The most distinctive residue of this site was an arginine on a loop between two target helices, its positive charge set right beside a leucine. The target was an aspartyl-phosphate phosphatase of the Spo0E family from Paenibacillus, and the binder was a 91-residue minibinder.

Target sequence: MKNPSSPEAIQDQILILQMDLEELRSEMVRIGFEFGLRSKEVIEASQKLDIKINQHMTLKKQLHQCKKPTT

Starting binder sequence: SPEQYALLQMLASIDVFDKDDEEEIEKAVKKALKKLAKKLKKSKEAQKAIKIMKKNLKKIVKKITKAAKKGSFTEALLATLDIVEEELAAQ

The predicted pose of the binder on its target:
């Protein structure tokens, strides 16, 4: 069983988020083509992406800290 | 519109949110625009948008870098769109 704070657990969460990001990016491009880039639909899609981007950035910082010794 | 589509594809194709260095973001934007120009070479509207983004590269990179530090794709999108629309209106 992986610990939630282990580098392996963090890496697994990053992989899941990368898959989510790819799906959301593809959906946003499709919506932008249909509705235009200033549309409510595109803005909502980009805000969903923002949530996942921030989670991804946080996990990457956590993983980086696990891989480097602290002083 | 094809111009807006090219812009969205450019932003969606770069992983600027893994980068916190403006120079790395600039390199990523240049690479994405080069790939997109090849992919959309048959679309005159897309090529026009790509030229505008290249012309305004430093402005766009500054806006994307600011947005990337906040983790906001939404800010990057709207700021870049504002630059492209302003330039289109001037032409």
């Amino acid at each position: 069983m992986k610990n939630p704070s282990s580098p392996e657990a963090i890496q697994d969460q990053i992989l899941i988020l990368q898959m989510d990001l790819e799906e959301l990016r593809s959906e946003m491009v499709r919506i932008g083509f249909e509705f235009g880039l200033r549309s409510k639909e595109v803005i909502e899609a980009s805000q969903k992406l923002d949530i996942k981007i921030n989670q991804h950035m946080t996990l990457k910082k956590q993983l980086h800290q696990c891989k480097k010794p602290t002083t | 519109s094809p111009e807006q589509y090219a812009l969205l594809q450019m932003l969606a194709s770069i992983d600027v949110f893994d980068k916190d260095d403006e120079e790395e973001i600039e390199k990523a934007v240049k690479k994405a625009l080069k790939k997109l120009a090849k992919k959309l070479k048959k679309s005159k509207e897309a090529q026009k948008a790509i030229k505008i983004m290249k012309k305004n590269l430093k402005k766009i990179v500054k806006k994307i870098t600011k947005a990337a530090k906040k983790g906001s794709f939404t800010e990057a999108l709207l700021a870049t769109l504002d630059i492209v629309e302003e330039e289109l209106a001037a032409q």

No binder here was made or tested, so all structures and outcomes are computed predictions.

At the start, the binder's first and fourth helices met that loop pair, target Leu37 and Arg38. Its own loops reached toward target Ile53, Asn54 and Lys60. Every mutation below was made in the binder, on the best design so far, and was carried forward only if the new design ranked higher.

## Design 1: positions 3 and 17

Glutamate 3, which had no steady target contact, was changed to leucine, and phenylalanine 17, which lay against target Ile53, to alanine. Following these mutations, the binder was predicted to bind about as tightly as the starting design. Leu3 made no steady contact either, while Ala17 met target Ile53 and His56. Binder Val16 also reached Ile53, perhaps compensating for the missing ring.

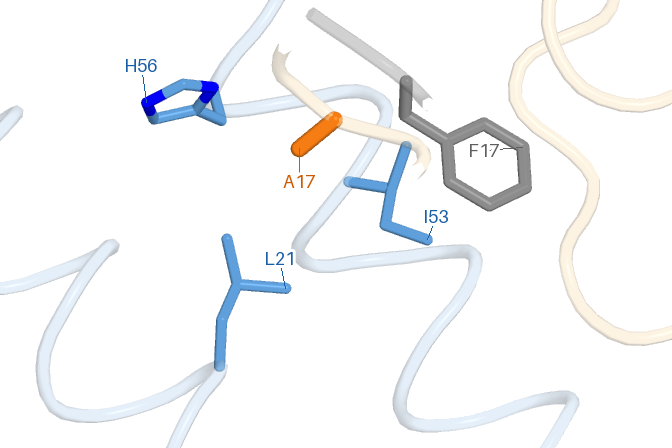
Phenylalanine 17 to alanine near target Leu21, Ile53 and His56, with the old side chain gray, the new one orange and target residues blue. These views use one predicted model apiece and draw its polar contacts as dashes; some don't hold up in repeat predictions, and the text doesn't count them.

## Design 2: position 12

Alanine 12, which grazed target Arg25, Met28 and Val29, was changed to threonine. Of the two, the starting design and this variant, neither was predicted to be the better binder. Thr12 packed against Val29, but binder Leu77 lost target Leu37, so gain and loss may have cancelled.

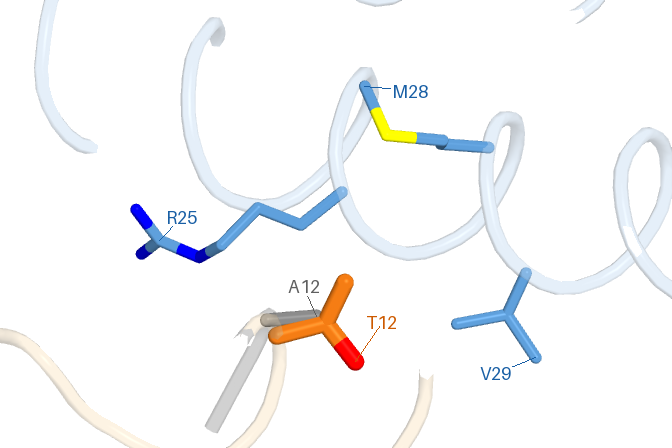
Alanine 12 to threonine, with target Arg25, Met28 and Val29.

## Design 3: positions 5 and 68

Tyrosine 5, resting on target Val29 and Phe33, was changed to leucine, and alanine 68, barely reaching target Met57, to methionine. With these mutations, the binder ranked above the starting design in predicted binding, and both were kept. Leu5 retained Phe33, and Met68 reached target Ile53. Binder Ala12 also gained a backbone hydrogen bond to target Arg25. Methionine's long nonpolar chain plausibly bridged a gap that alanine could not, though neither mutation was tried alone.

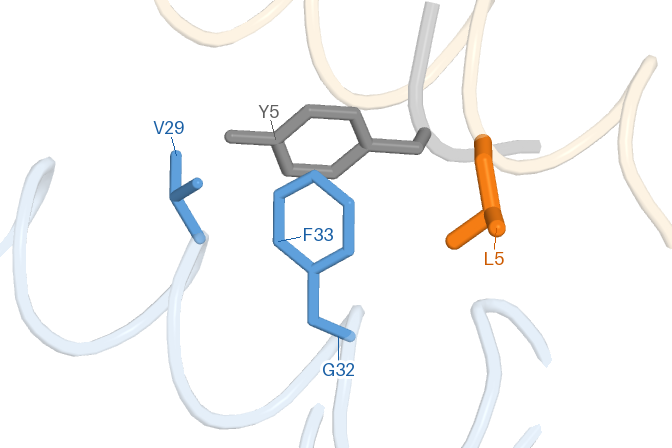
Tyrosine 5 to leucine, with target Val29, Gly32 and Phe33.

## Design 4: positions 4 and 78

Glutamine 4, which brushed target Leu37, was changed to threonine, and leucine 78, packed against target Ile43, to glutamine. When these mutations were applied, predicted binding went up, and both were carried forward. Thr4 settled against Leu37, while Gln78 hydrogen-bonded to target Arg38 and the Leu37 backbone. An amide can both donate and accept hydrogen bonds, which may suit this loop, but either mutation could have supplied the gain.

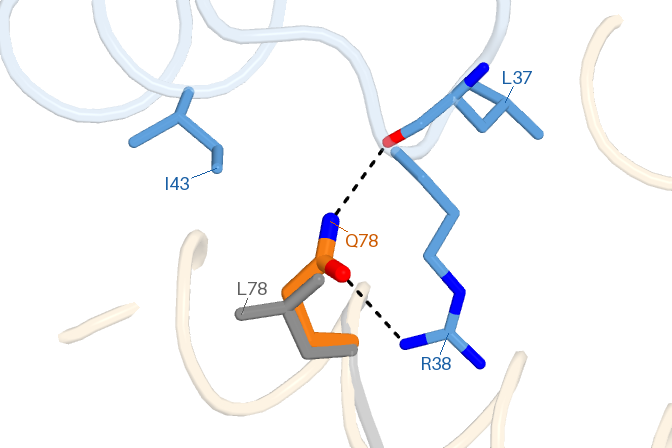
Leucine 78 to glutamine, with target Leu37, Arg38 and Ile43.

## Design 5: positions 68 and 73

Methionine 68, on target Ile53, was changed to valine, and phenylalanine 73, on target Met28, Leu49 and Ile53, to tryptophan. Following these mutations, the binder was predicted to bind far less tightly. Val68 lost Ile53, probably for lack of reach. Trp73 kept the old contacts and added target Ser46, but binder Phe17 lost target Leu21 and Arg25, suggesting that the larger ring may have disturbed nearby packing.

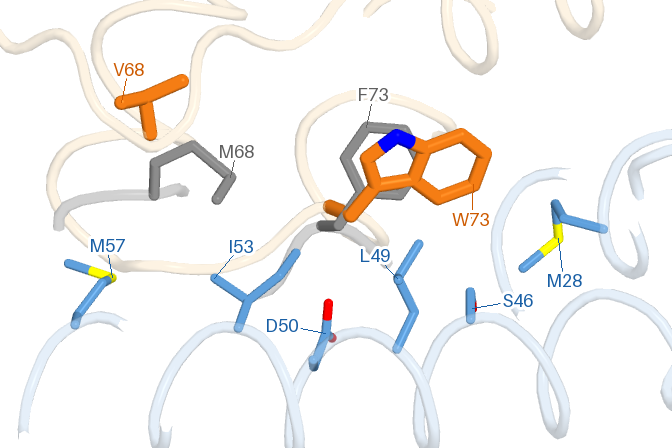
Phenylalanine 73 to tryptophan and methionine 68 to valine, with target Met28, Leu49, Ile53 and Met57.

## Design 6: positions 20 and 81

Aspartate 20, without a steady target contact, was changed to asparagine, and leucine 81, against target Leu37 and Arg38, to threonine. Of the two, the best design so far and this variant, the former was the better predicted binder. Asn20 remained off the target. Thr81 lost Leu37, and binder Gln78 lost its hydrogen bond to that residue's backbone. The shorter side chain may have covered the loop less well.

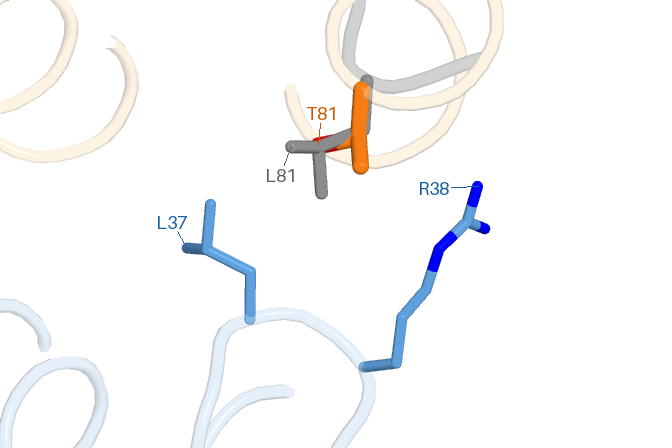
Leucine 81 to threonine, with target Leu37 and Arg38.

## Design 7: position 68

Methionine 68, packed against target Ile53, was changed to phenylalanine. With this mutation, the binder ranked far below the best design so far in predicted binding. Phe68 lost Ile53 and only grazed target Met57. Being hydrophobic was evidently not enough: a rigid ring probably could not follow the path of methionine's flexible chain.

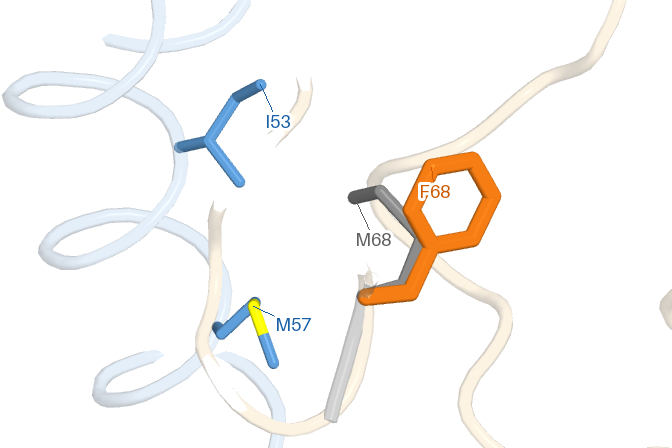
Methionine 68 to phenylalanine, with target Ile53 and Met57.

## Design 8: position 49

Alanine 49, in the binder's third helix and without a steady target contact, was changed to isoleucine. When this mutation was applied, predicted binding went up, and it was kept. Ile49 made no steady contact either, so the interface did not explain the gain. Better packing within the binder was one possibility.

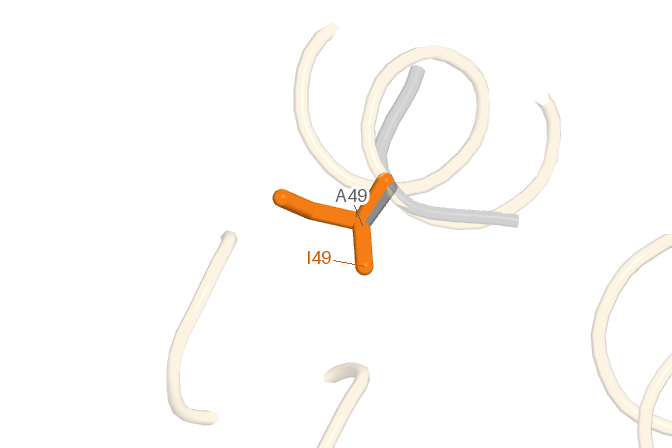
Alanine 49 to isoleucine, with no target residue close enough to be drawn.

## Design 9: positions 18 and 20

Aspartate 18, which touched target His56 and formed a salt bridge with target Lys60, was changed to glutamate. So was aspartate 20, which skimmed target Met57. Following these mutations, the binder was predicted to bind less tightly. Glu18 kept both partners and hydrogen-bonded to target Gln18, and Glu20 packed against Met57. However, binder Leu11 lost its backbone hydrogen bond to target Arg25. The longer side chains may have shifted the loop, outweighing the new contacts.

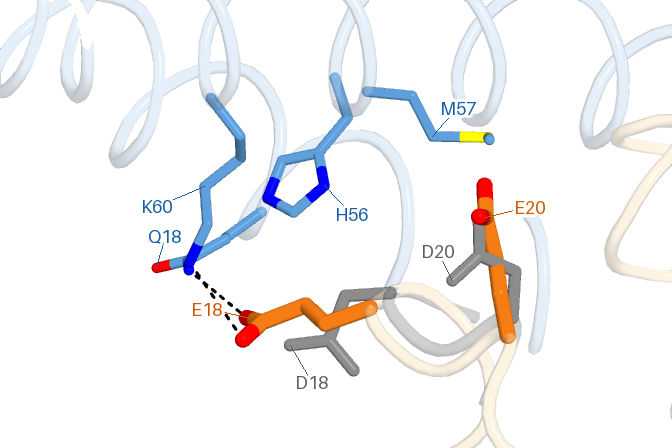
Aspartates 18 and 20 to glutamate, with target Gln18, His56, Met57 and Lys60.

## Design 10: positions 11 and 72

Leucine 11, whose backbone hydrogen-bonded to target Arg25, was changed to valine, and serine 72, at the fringe of target Asp50, to lysine. Of the two, the best design so far was predicted to bind better than the variant. Lys72 formed no salt bridge with Asp50, and both Val11 and binder Ile14 lacked the earlier bonds to Arg25. Valine branches close to the backbone and favors helices less than leucine, which may have unsettled this segment.

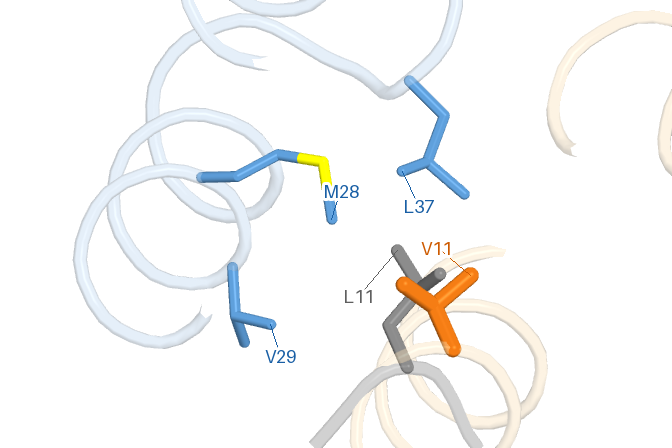
Leucine 11 to valine, with target Met28, Val29 and Leu37.

## Design 11: positions 14 and 78

Isoleucine 14, bonded through its backbone to target Arg25, was changed to valine, and glutamine 78, hydrogen-bonded to target Leu37 and Arg38, to lysine. With these mutations, the binder ranked alongside the best design so far in predicted binding, and neither was kept. Val14 preserved the backbone bond. Lys78 traded the loop hydrogen bonds for packing against target Ile43, while binder Leu11 and Ala12 gained target Val29. Those hydrogen bonds thus seemed replaceable.

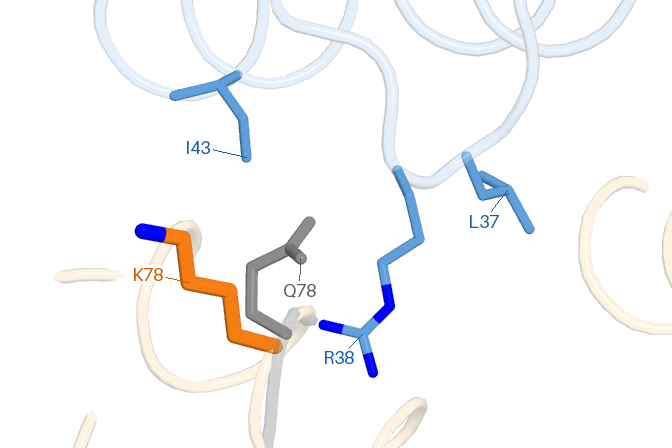
Glutamine 78 to lysine, with target Leu37, Arg38 and Ile43.

## Design 12: positions 73 and 81

Phenylalanine 73, against target Met28 and Leu49, was changed to tyrosine, and leucine 81, against target Leu37 and Arg38, to glutamine. When these mutations were applied, predicted binding fell sharply. Both new residues kept the old partners, and Tyr73 added target Ile53, but the binder lost its hydrogen bonds to target Arg25 and the Leu37 backbone. Each mutation put a polar group against nonpolar surface, so either could have been costly.

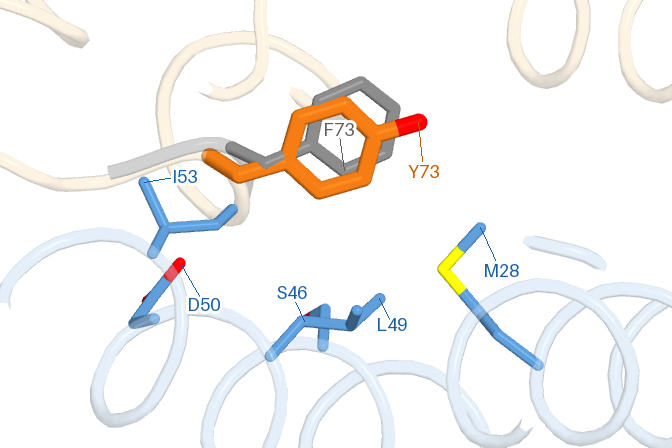
Phenylalanine 73 to tyrosine, with target Met28, Leu49, Asp50 and Ile53.

## Design 13: positions 8 and 85

Leucine 8, lying across target Val29, Gly32, Phe33 and Leu37, was changed to arginine, and glutamate 85, salt-bridged to target Arg38, to serine. Following these mutations, the binder was predicted to bind about as tightly as the best design so far. Arg8 kept most of the packing and hydrogen-bonded to the backbones of Gly32 and Phe33, while Ser85 lost the salt bridge. Arginine's long stem apparently stood in for leucine, and its new bonds may have offset that loss.

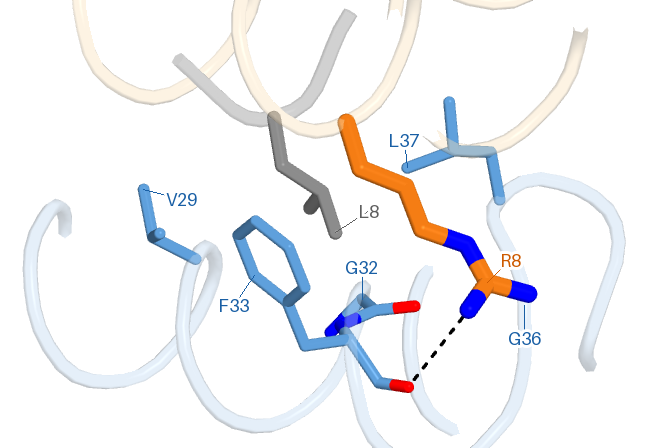
Leucine 8 to arginine, with target Val29, Gly32, Phe33 and Leu37.

## Design 14: position 12

Alanine 12, now bonded through its backbone to target Arg25, was again changed to threonine. Of the two, the best design so far and the variant, the better predicted binder was the former. Thr12 met target Val29 as before, but binder residues 11, 12 and 14 lost their backbone bonds to Arg25. A mutation that had been neutral was now costly, probably because it disturbed bonds the starting design lacked.

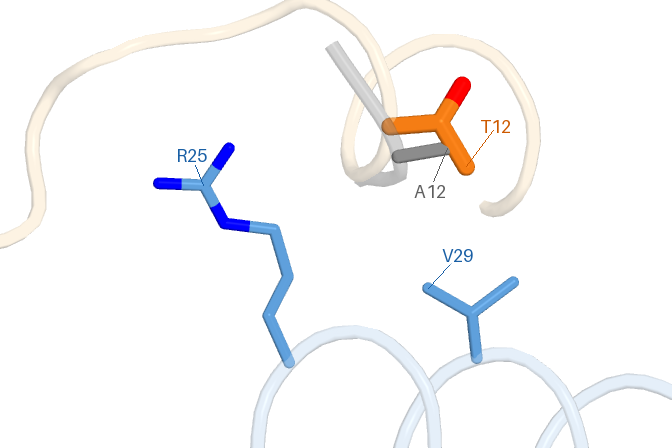
Alanine 12 to threonine, with target Arg25 and Val29.

## Design 15: positions 77 and 82

Leucine 77, lightly touching target Val42, was changed to glutamine, and aspartate 82, salt-bridged to target Arg38, to valine. With these mutations, the binder ranked far below the best design so far in predicted binding. Gln77 made only glancing contacts, Val82 could not form the salt bridge, and binder Gln78 lost its bond to Arg38. Bonds to target Arg25 also disappeared. An amide amid nonpolar residues and the loss of a complementary charge were both plausible causes.

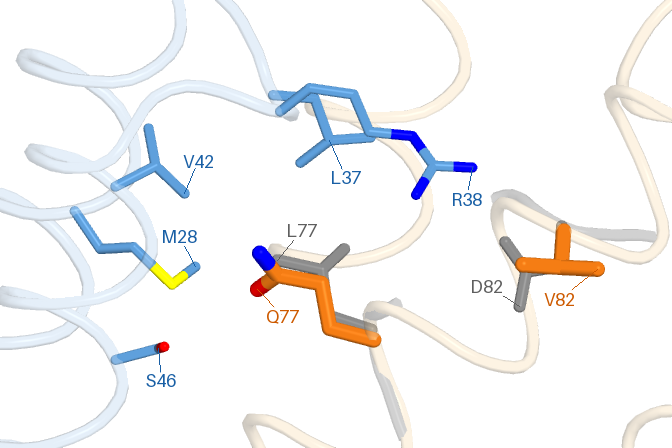
Leucine 77 to glutamine and aspartate 82 to valine, with target Met28, Leu37, Arg38 and Val42.

## Design 16: positions 68 and 72

Methionine 68, on target Ile53, was changed to tryptophan, and serine 72, grazing target Asp50, to arginine. When these mutations were applied, predicted binding dropped steeply. Trp68 had no steady target contact, and Arg72 still only grazed Asp50. The loss of Ile53 echoed valine and phenylalanine at position 68, suggesting poor fit there, although the arginine may have contributed.

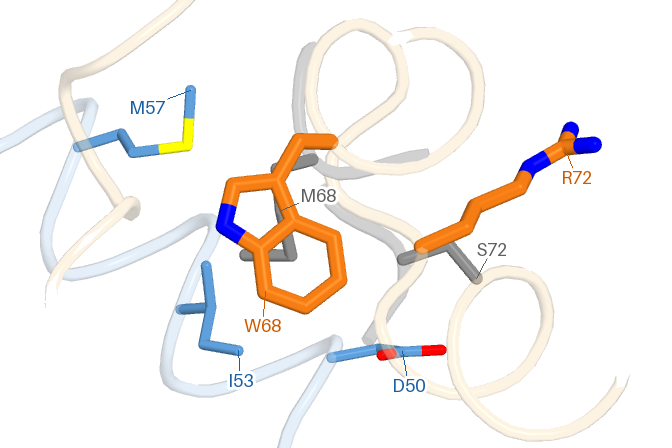
Methionine 68 to tryptophan and serine 72 to arginine, with target Asp50, Ile53 and Met57.

## Design 17: position 7

Leucine 7, packed against target Leu37, was changed to valine. Following this mutation, the binder was predicted to bind less tightly. Val7 no longer reached the target, binder Leu8 lost target Phe33, and the backbone bonds from binder Leu11 and Ile14 to target Arg25 vanished. The shorter side chain probably altered how the first helix sat.

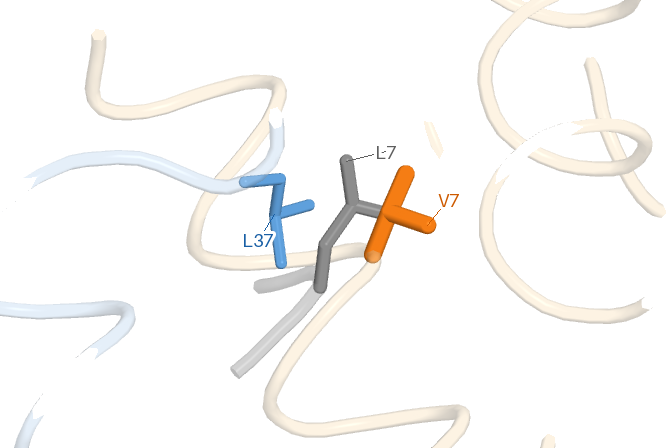
Leucine 7 to valine, with target Leu37.

## Design 18: positions 3 and 5

Glutamate 3 was changed to proline, and leucine 5 to glutamine; neither old residue had a steady target contact by this stage. Of the two, the best design so far and the variant, the variant was the better predicted binder, and both mutations were kept. Pro3 stayed off the target, Gln5 brushed target Phe33, and binder Leu11 gained target Met28. These small changes explained little. Proline may have suited the start of the helix, or glutamine an exposed position.

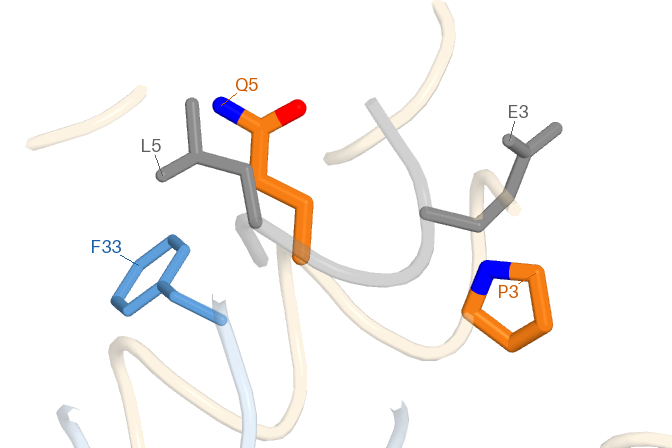
Leucine 5 to glutamine and glutamate 3 to proline, with target Phe33.

## Design 19: positions 18 and 81

Aspartate 18, salt-bridged to target Lys60, was changed to serine, and leucine 81, on target Leu37 and Arg38, to phenylalanine. With these mutations, the binder ranked far below the best design so far in predicted binding. Ser18 exchanged the salt bridge for a hydrogen bond to target His56. Phe81 kept both partners, but the backbone bonds to target Arg25 were lost. The missing charge, the bulkier ring or both may have been responsible.

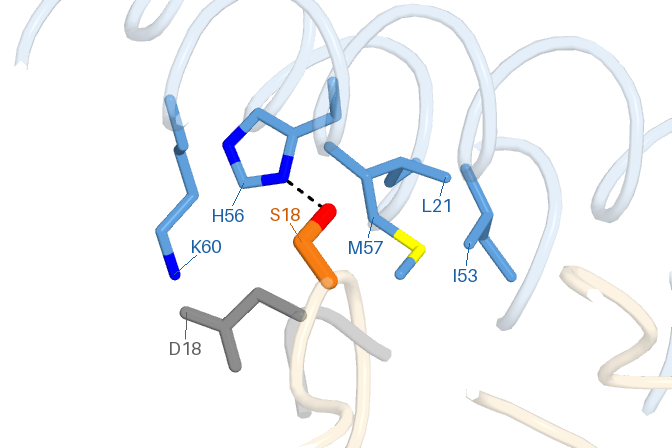
Aspartate 18 to serine, with target Ile53, His56, Met57 and Lys60.

## What the target asked of a binder

The best design overall was design 18, carrying Pro3, Thr4, Gln5, Ile49, Met68 and Gln78. It ranked far above the start in predicted binding, with a confidently modelled interface.

Final binder sequence: SPPTQALLQMLASIDVFDKDDEEEIEKAVKKALKKLAKKLKKSKEAQKIIKIMKKNLKKIVKKITKAMKKGSFTEALQATLDIVEEELAAQ

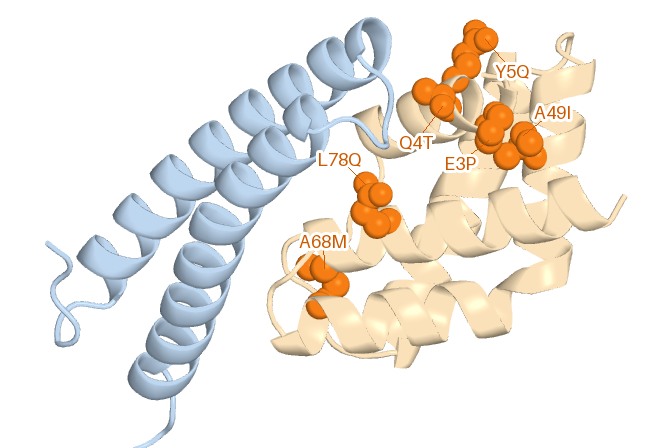
The final complex, with the target pale blue, the binder pale orange and side chains that differ from the start as orange spheres.

The predictions favored nonpolar cover for target Leu37, supplied by binder Thr4 and leucines 7, 8, 77 and 81. Target Arg38 was met by binder Asp82, Glu85 and Gln78, although the last two could be replaced in paired mutations at little predicted cost.

Along the target helices, the predictions favored flexible methionine at binder position 68 against Ile53, phenylalanine at 73 against Met28, and aspartate at 18 opposite Lys60. The evidence for the last two came only from paired mutations. Binder Thr74 and Gly71, never varied, hydrogen-bonded around target Ser46, Asp50 and Asn54. Backbone bonds from binder residues 11 and 14 to target Arg25 accompanied the best designs and often vanished in poorer ones.

The predictions argued against rings at binder position 68, valine at 7, and threonine at 12 once the Arg25 bonds had formed. Less directly, they disfavored enlarging Phe73, replacing Leu81, or pairing a polar residue at 77 with loss of the acid at 82. On this target, added contacts alone were a poor guide to predicted binding.